User: The target is a YbaB/EbfC family nucleoid-associated protein from Candidatus Dojkabacteria bacterium: MGIMNVPKAMYKAQQAKKQMSKIQVAGTSGSVSILMNGLNEIVEIEIDEEGLTDSDTISRDEFEKILKKLKDQFKNAMSDAKEQLEKEMMNSANLDDIKEMLGL

The starting design is a 70-residue minibinder: DEEEAARVLEAALEDPDYRFTKREIKLIVTFAIKAGAKASGSPGNPNSVPILFALDFLEEEFERRRRRQQ

Where does it sit?

Advisor: Every structure and outcome here is a model's prediction, with no experiment behind it. Binder helices 2 and 3 cover a hydrophobic patch that includes target I45, I47, F63, L67, L70 and F74. The loop before helix 2 pairs with the backbone of target I58, part of an otherwise polar loop spanning T53 to S59. Charged target residues, including E49, R60, E64 and K71, line the edges.

User: Does the binder variant I28M+R65Q+R66L gain or lose affinity?

Advisor: It loses predicted affinity, so the starting design remains the parent, the best so far. L66 touches target D61 but cannot keep arginine's salt bridges to D61 and E64, a plausible cause. M28 still meets target F63, and Q65 leans more on target R60.

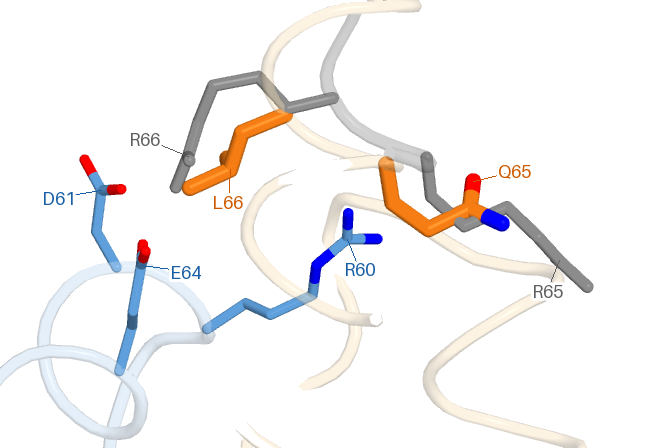
R66L and R65Q near target R60, D61 and E64, with old side chains gray, new ones orange and target residues blue. Dashes in these pictures mark polar contacts in a single prediction; the description keeps to bonds found in a majority of the models.

User: D15Y+K22Q: good idea or bad idea for binding?

Advisor: Bad idea; predicted binding drops. Q22 hydrogen-bonds to the backbone of target T53 and S55, but gives up lysine's salt bridge to E50 and contact with E49. Position 15 only grazes target R60 either way, so losing a positive charge beside acidic residues is the likelier cause.

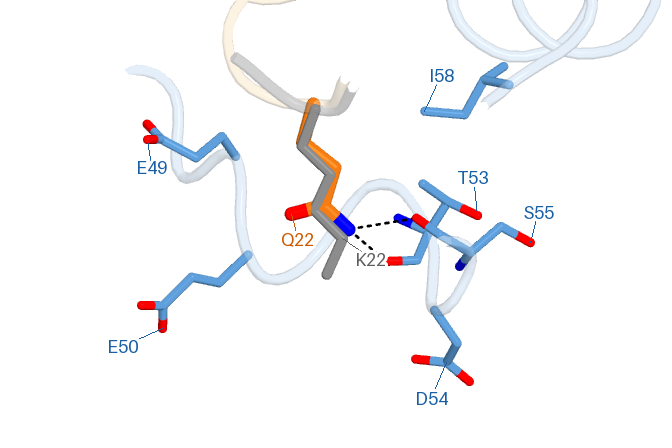
K22Q near target E49, E50, T53 and S55.

User: Is K22R+I25T a favourable change?

Advisor: Yes, it is predicted to be favourable, and becomes the parent. R22 reaches along the target loop, forming a salt bridge with D56 and hydrogen bonds to the backbone of D54 and S55. Arginine's several donors probably suit this oxygen-rich stretch. The smaller T25 keeps target F63 and trades I58 for L52; its share of the gain is unclear.

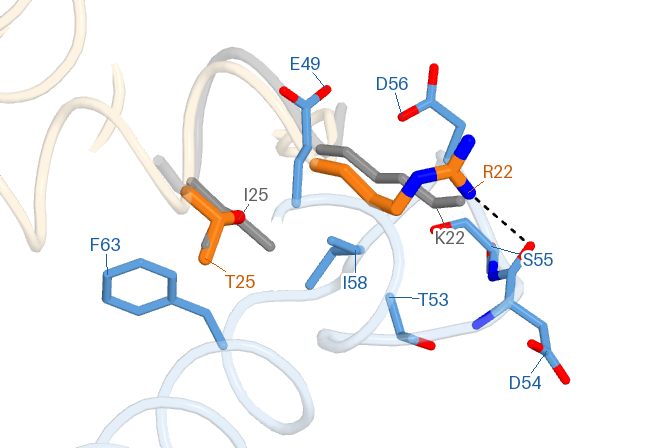
K22R and I25T near target D54, S55, D56, I58 and F63.

User: Does T25L+K26V+T30D cost any binding?

Advisor: Yes, modelled binding falls. L25 adds contacts with target I58 and I66, but V26 loses lysine's salt bridge to target E46 and hydrogen bond to the I47 backbone. D30 finds no steady partner, and its charge may be unwelcome near the hydrophobic target I47.

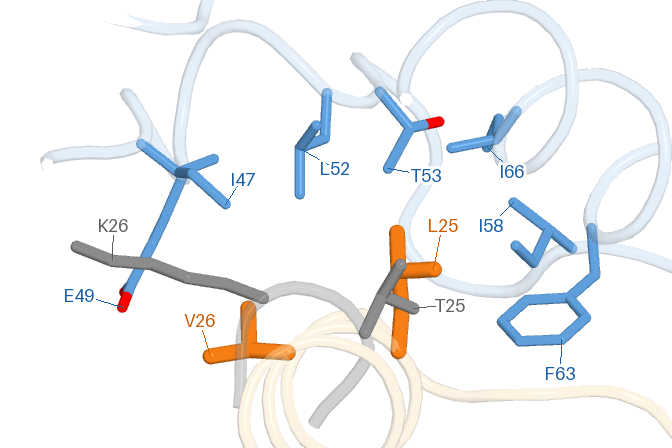
T25L and K26V near target I47, E49, L52, F63 and I66.

User: Does F20L+N45K gain or lose affinity?

Advisor: Neither, by prediction, so the parent stays. L20 has less contact with target I58 but keeps the backbone hydrogen bond to it and still meets target F63, suggesting the ring is dispensable. K45 only brushes target E41.

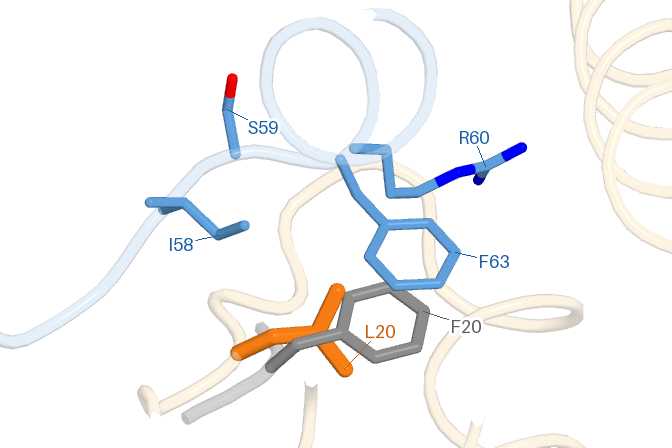
F20L near target I58, S59, R60 and F63.

User: Is F20L+F62I a good or bad idea?

Advisor: Neither, really; predicted binding holds steady and the parent stays. L20 behaves as before, and I62 rests against target R60 and F63 as phenylalanine does. An aliphatic side chain seems sufficient at both positions.

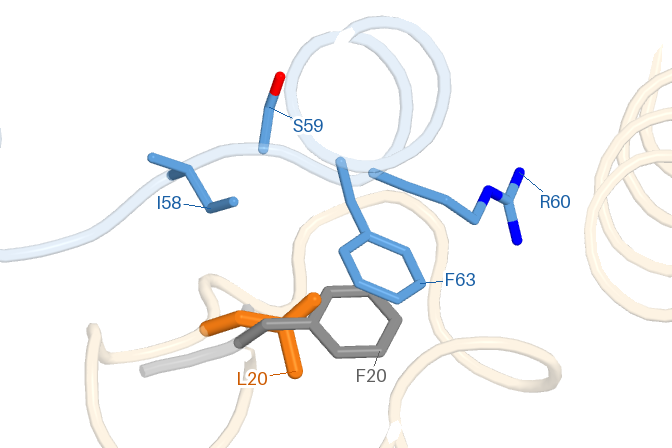
F20L beside target I58 and F63.

User: Is V29I+G44M favourable?

Advisor: No, it is predicted to be unfavourable. V29 sits against target I47 and L70; I29 keeps L70 but exchanges I47 for F63 and L67. The extra methyl group may fit poorly in the middle of the patch. M44 only skims target K17 and E41, though replacing glycine could also strain the binder's loop.

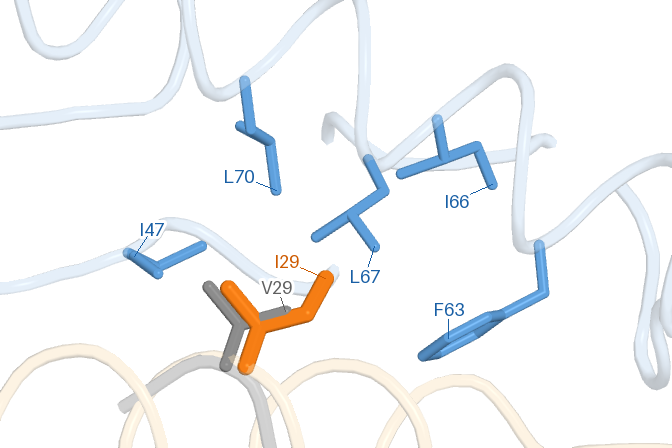
V29I among target I47, F63, L67 and L70.

User: Does T30L+Q69E cost us anything?

Advisor: No, it gains predicted binding and becomes the parent. L30 settles against target I47, which threonine hardly reaches. E69, at the end of helix 3, forms a salt bridge with target R60 where the parent's glutamine has no steady contact. Both match the local chemistry, and either could supply the gain.

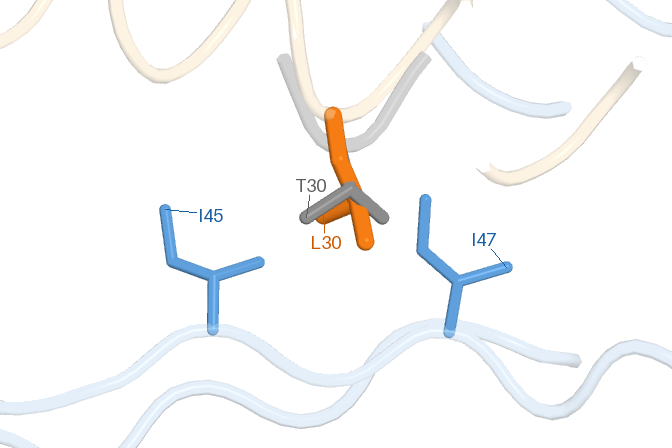
T30L beside target I45 and I47.

User: Does R19F+F20L+L55I gain or lose affinity?

Advisor: It gains predicted affinity, and all three mutations carry forward. F19 adds target I58 to arginine's contacts with T57 and S59. I55 keeps target K71 and also reaches L67 and F74, extending the hydrophobic cover. L20 retains its backbone bond, and its earlier neutral variants suggest the gain comes from the other two.

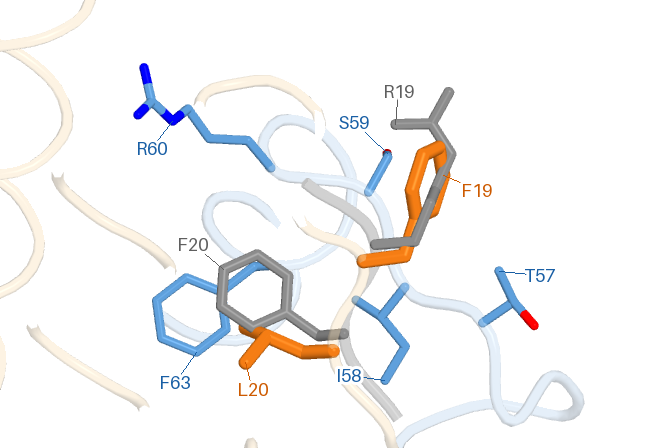
F20L and R19F along target T57, I58, S59 and F63.

User: R23Y+E59F+E63Y: good idea or bad?

Advisor: Bad idea; computed binding drops. On helix 3, F59 meets target E64 and K68, giving up glutamate's L67 contact and K71 salt bridge. Y63 removes a like-charge pairing with target E64 but scarcely reaches it, and Y23 keeps arginine's contact with target E49. The loss cannot be assigned to one mutation.

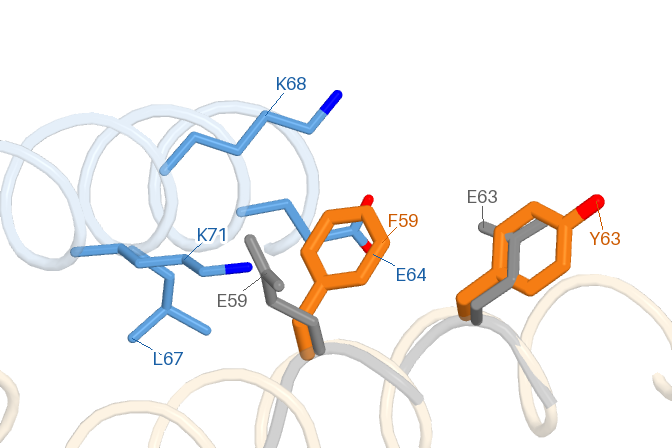
E59F and E63Y near target E64, L67, K68 and K71.

User: Is N45K+P50D+E59L favourable?

Advisor: Yes, favourable in the prediction, and it is the new parent. L59 also gives up the salt bridge to target K71, but keeps L67 while adding E64 and K68. Leucine may fit along this target helix better than a ring does. K45 remains marginal and D50 has no steady contact, although replacing proline could affect helix 3 itself.

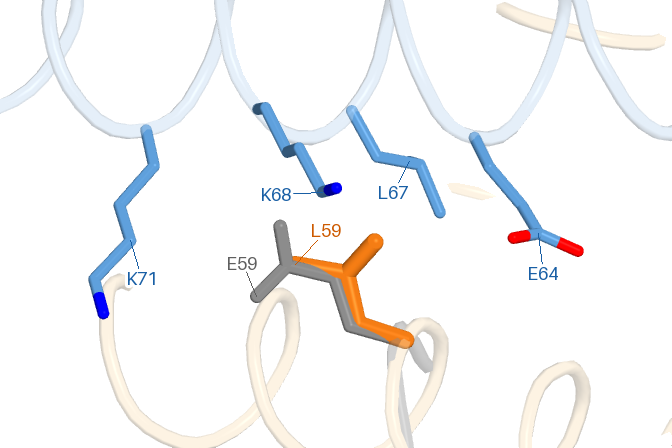
E59L near target E64, L67, K68 and K71.

User: Does F19S+V29F cost any binding?

Advisor: Yes, predicted binding weakens. S19 loses most of phenylalanine's contact with target T57 to S59. F29 adds target L67 to I47 and L70, but binder A12, L13 and K26 lose hydrogen bonds to the target, so the ring may be wedging the partners apart.

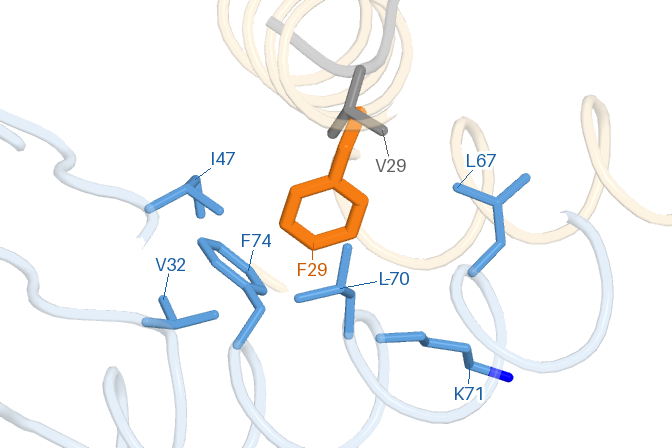
V29F among target I47, L67, L70 and F74.

User: Does F19R+K26A gain or lose affinity?

Advisor: Neither gain nor loss is predicted, and the parent stays. R19 keeps target T57 and S59 but not I58. A26 still touches target I47, without lysine's hydrogen bond to that backbone or salt bridge to E49. Those polar links appear dispensable.

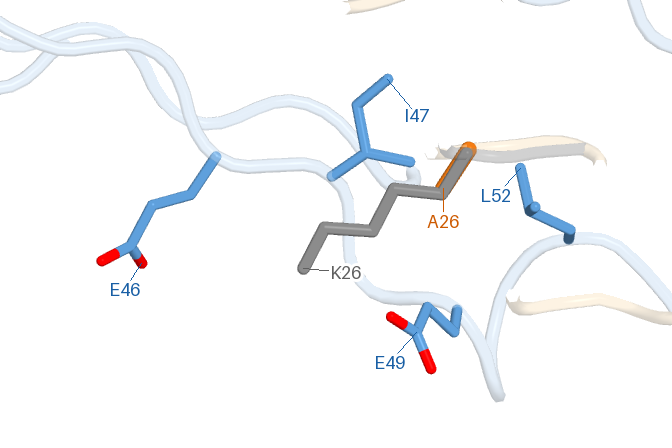
K26A near target E46, I47 and E49.

User: Is F19T+L20I a good or bad idea?

Advisor: Neither; modelled binding holds steady, leaving the parent in place. T19 contacts only target T57, while I20 preserves the backbone bond to target I58 and the contact with F63. This tolerance at 19 casts more suspicion on V29F in the earlier loss.

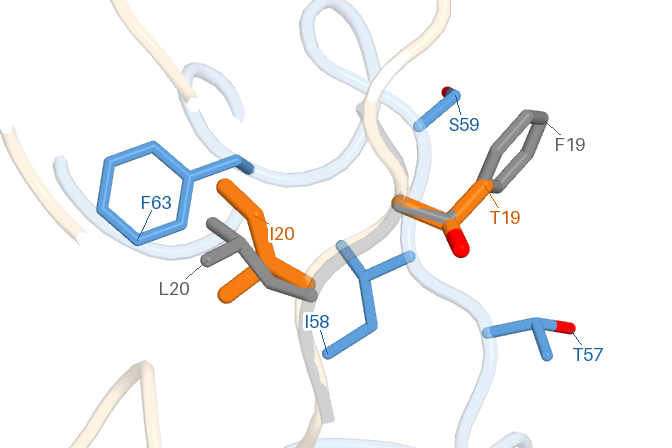
L20I and F19T along target T57, I58, S59 and F63.

User: Is T21D+V29F favourable?

Advisor: No, the prediction is unfavourable. F29 again adds target L67, while binder S48 and I51 lose touch with target M78 and I45 respectively. Crowding at 29 would fit every variant that enlarges it, although none isolates it. Here D21 also puts a negative charge against target D56, where threonine is neutral.

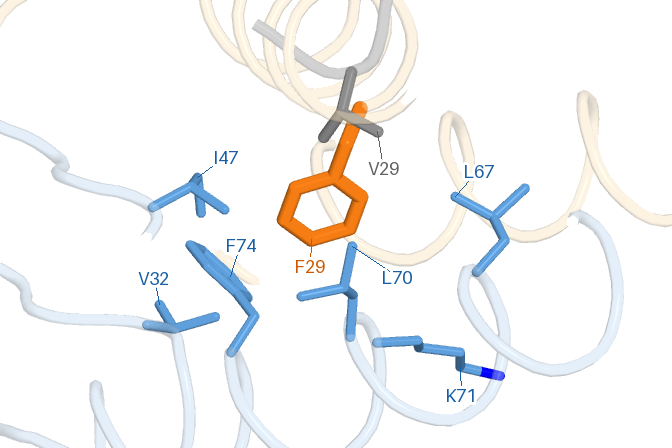
V29F near target I47, L67, L70 and K71.

User: Does L13S+R22L cost us anything?

Advisor: Yes, binding is expected to fall. L22 touches target E49, T53 and I58 but loses the salt bridge and hydrogen bond to D56. S13 keeps its backbone bond to target R60, so the result, like the K22Q variant, points to a need for positive charge at 22.

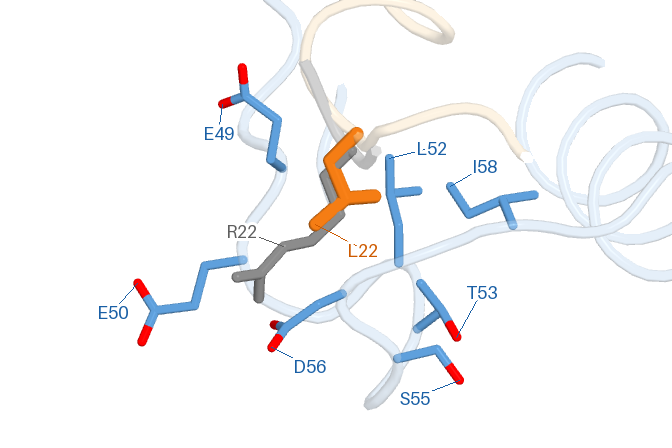
R22L near target E49, T53, D56 and I58.

User: Does L30I+L58I gain or lose affinity?

Advisor: It loses a great deal of predicted affinity. L30 covers target I45 and I47, whereas I30, branching closer to the backbone, only grazes I47. Binder R22 also loses its salt bridge to target D56. Binder I58 keeps leucine's contact with target L67, making position 30 the stronger suspect, though either mutation could disturb its helix.

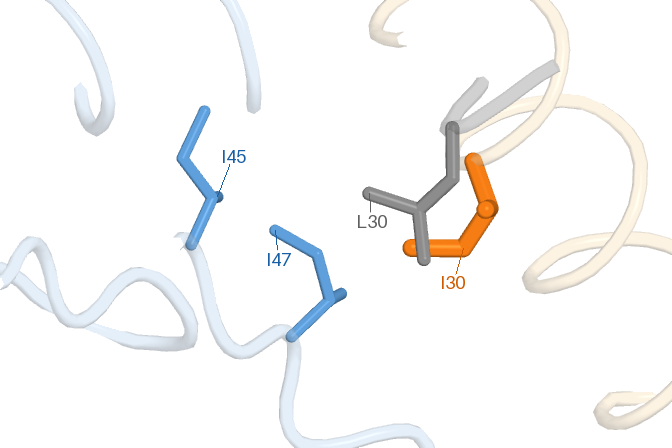
L30I beside target I45 and I47.

User: K26S+I51V+F62I: good idea or bad?

Advisor: Neither, really; predicted binding is about level, so the parent stays. S26 remains against target I47 and E49 without lysine's polar bonds, echoing K26A. V51 keeps target F74 and swaps I45 for M78, and I62 retains phenylalanine's contacts with target R60, F63 and E64.

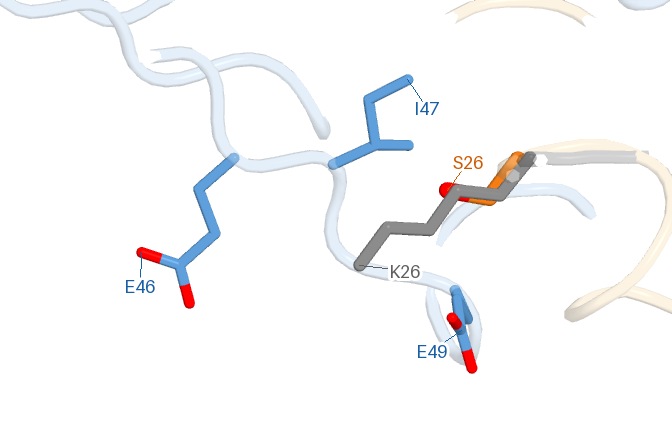
K26S near target E46, I47 and E49.

User: Which design is best overall?

Advisor: The design carrying R19F+F20L+K22R+I25T+T30L+N45K+P50D+L55I+E59L+Q69E is predicted to bind far better than the start, with a confidently modelled interface.

Its sequence is: DEEEAARVLEAALEDPDYFLTRRETKLIVLFAIKAGAKASGSPGKPNSVDILFAIDFLLEEFERRRRREQ

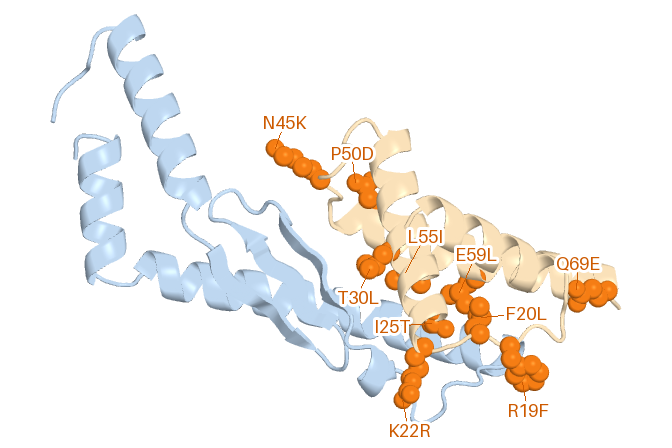
The final complex, with the target pale blue, the binder pale orange and side chains that differ from the start as orange spheres.

User: What does this target want from a binder?

Advisor: The predictions favour closely fitted aliphatic side chains over the hydrophobic patch: V29 against target I47 and L70, L30 against target I45 and I47, I55 against target L67 and F74, and L59 beside target L67. Around these, they favour arginine at 22 for the loop carrying target D56, a hydrophobic residue at 20 whose backbone pairs with target I58, and complementary charges on helix 3, with R66 facing target D61 and E64, and E69 facing target R60. Binder positions 19, 26, 51 and 62 appear more forgiving.

They argue against enlarging 29, putting isoleucine or aspartate at 30, placing phenylalanine at 59, or removing the positive charge at 22 or 66. Because every variant combines mutations, each of these preferences is an inference.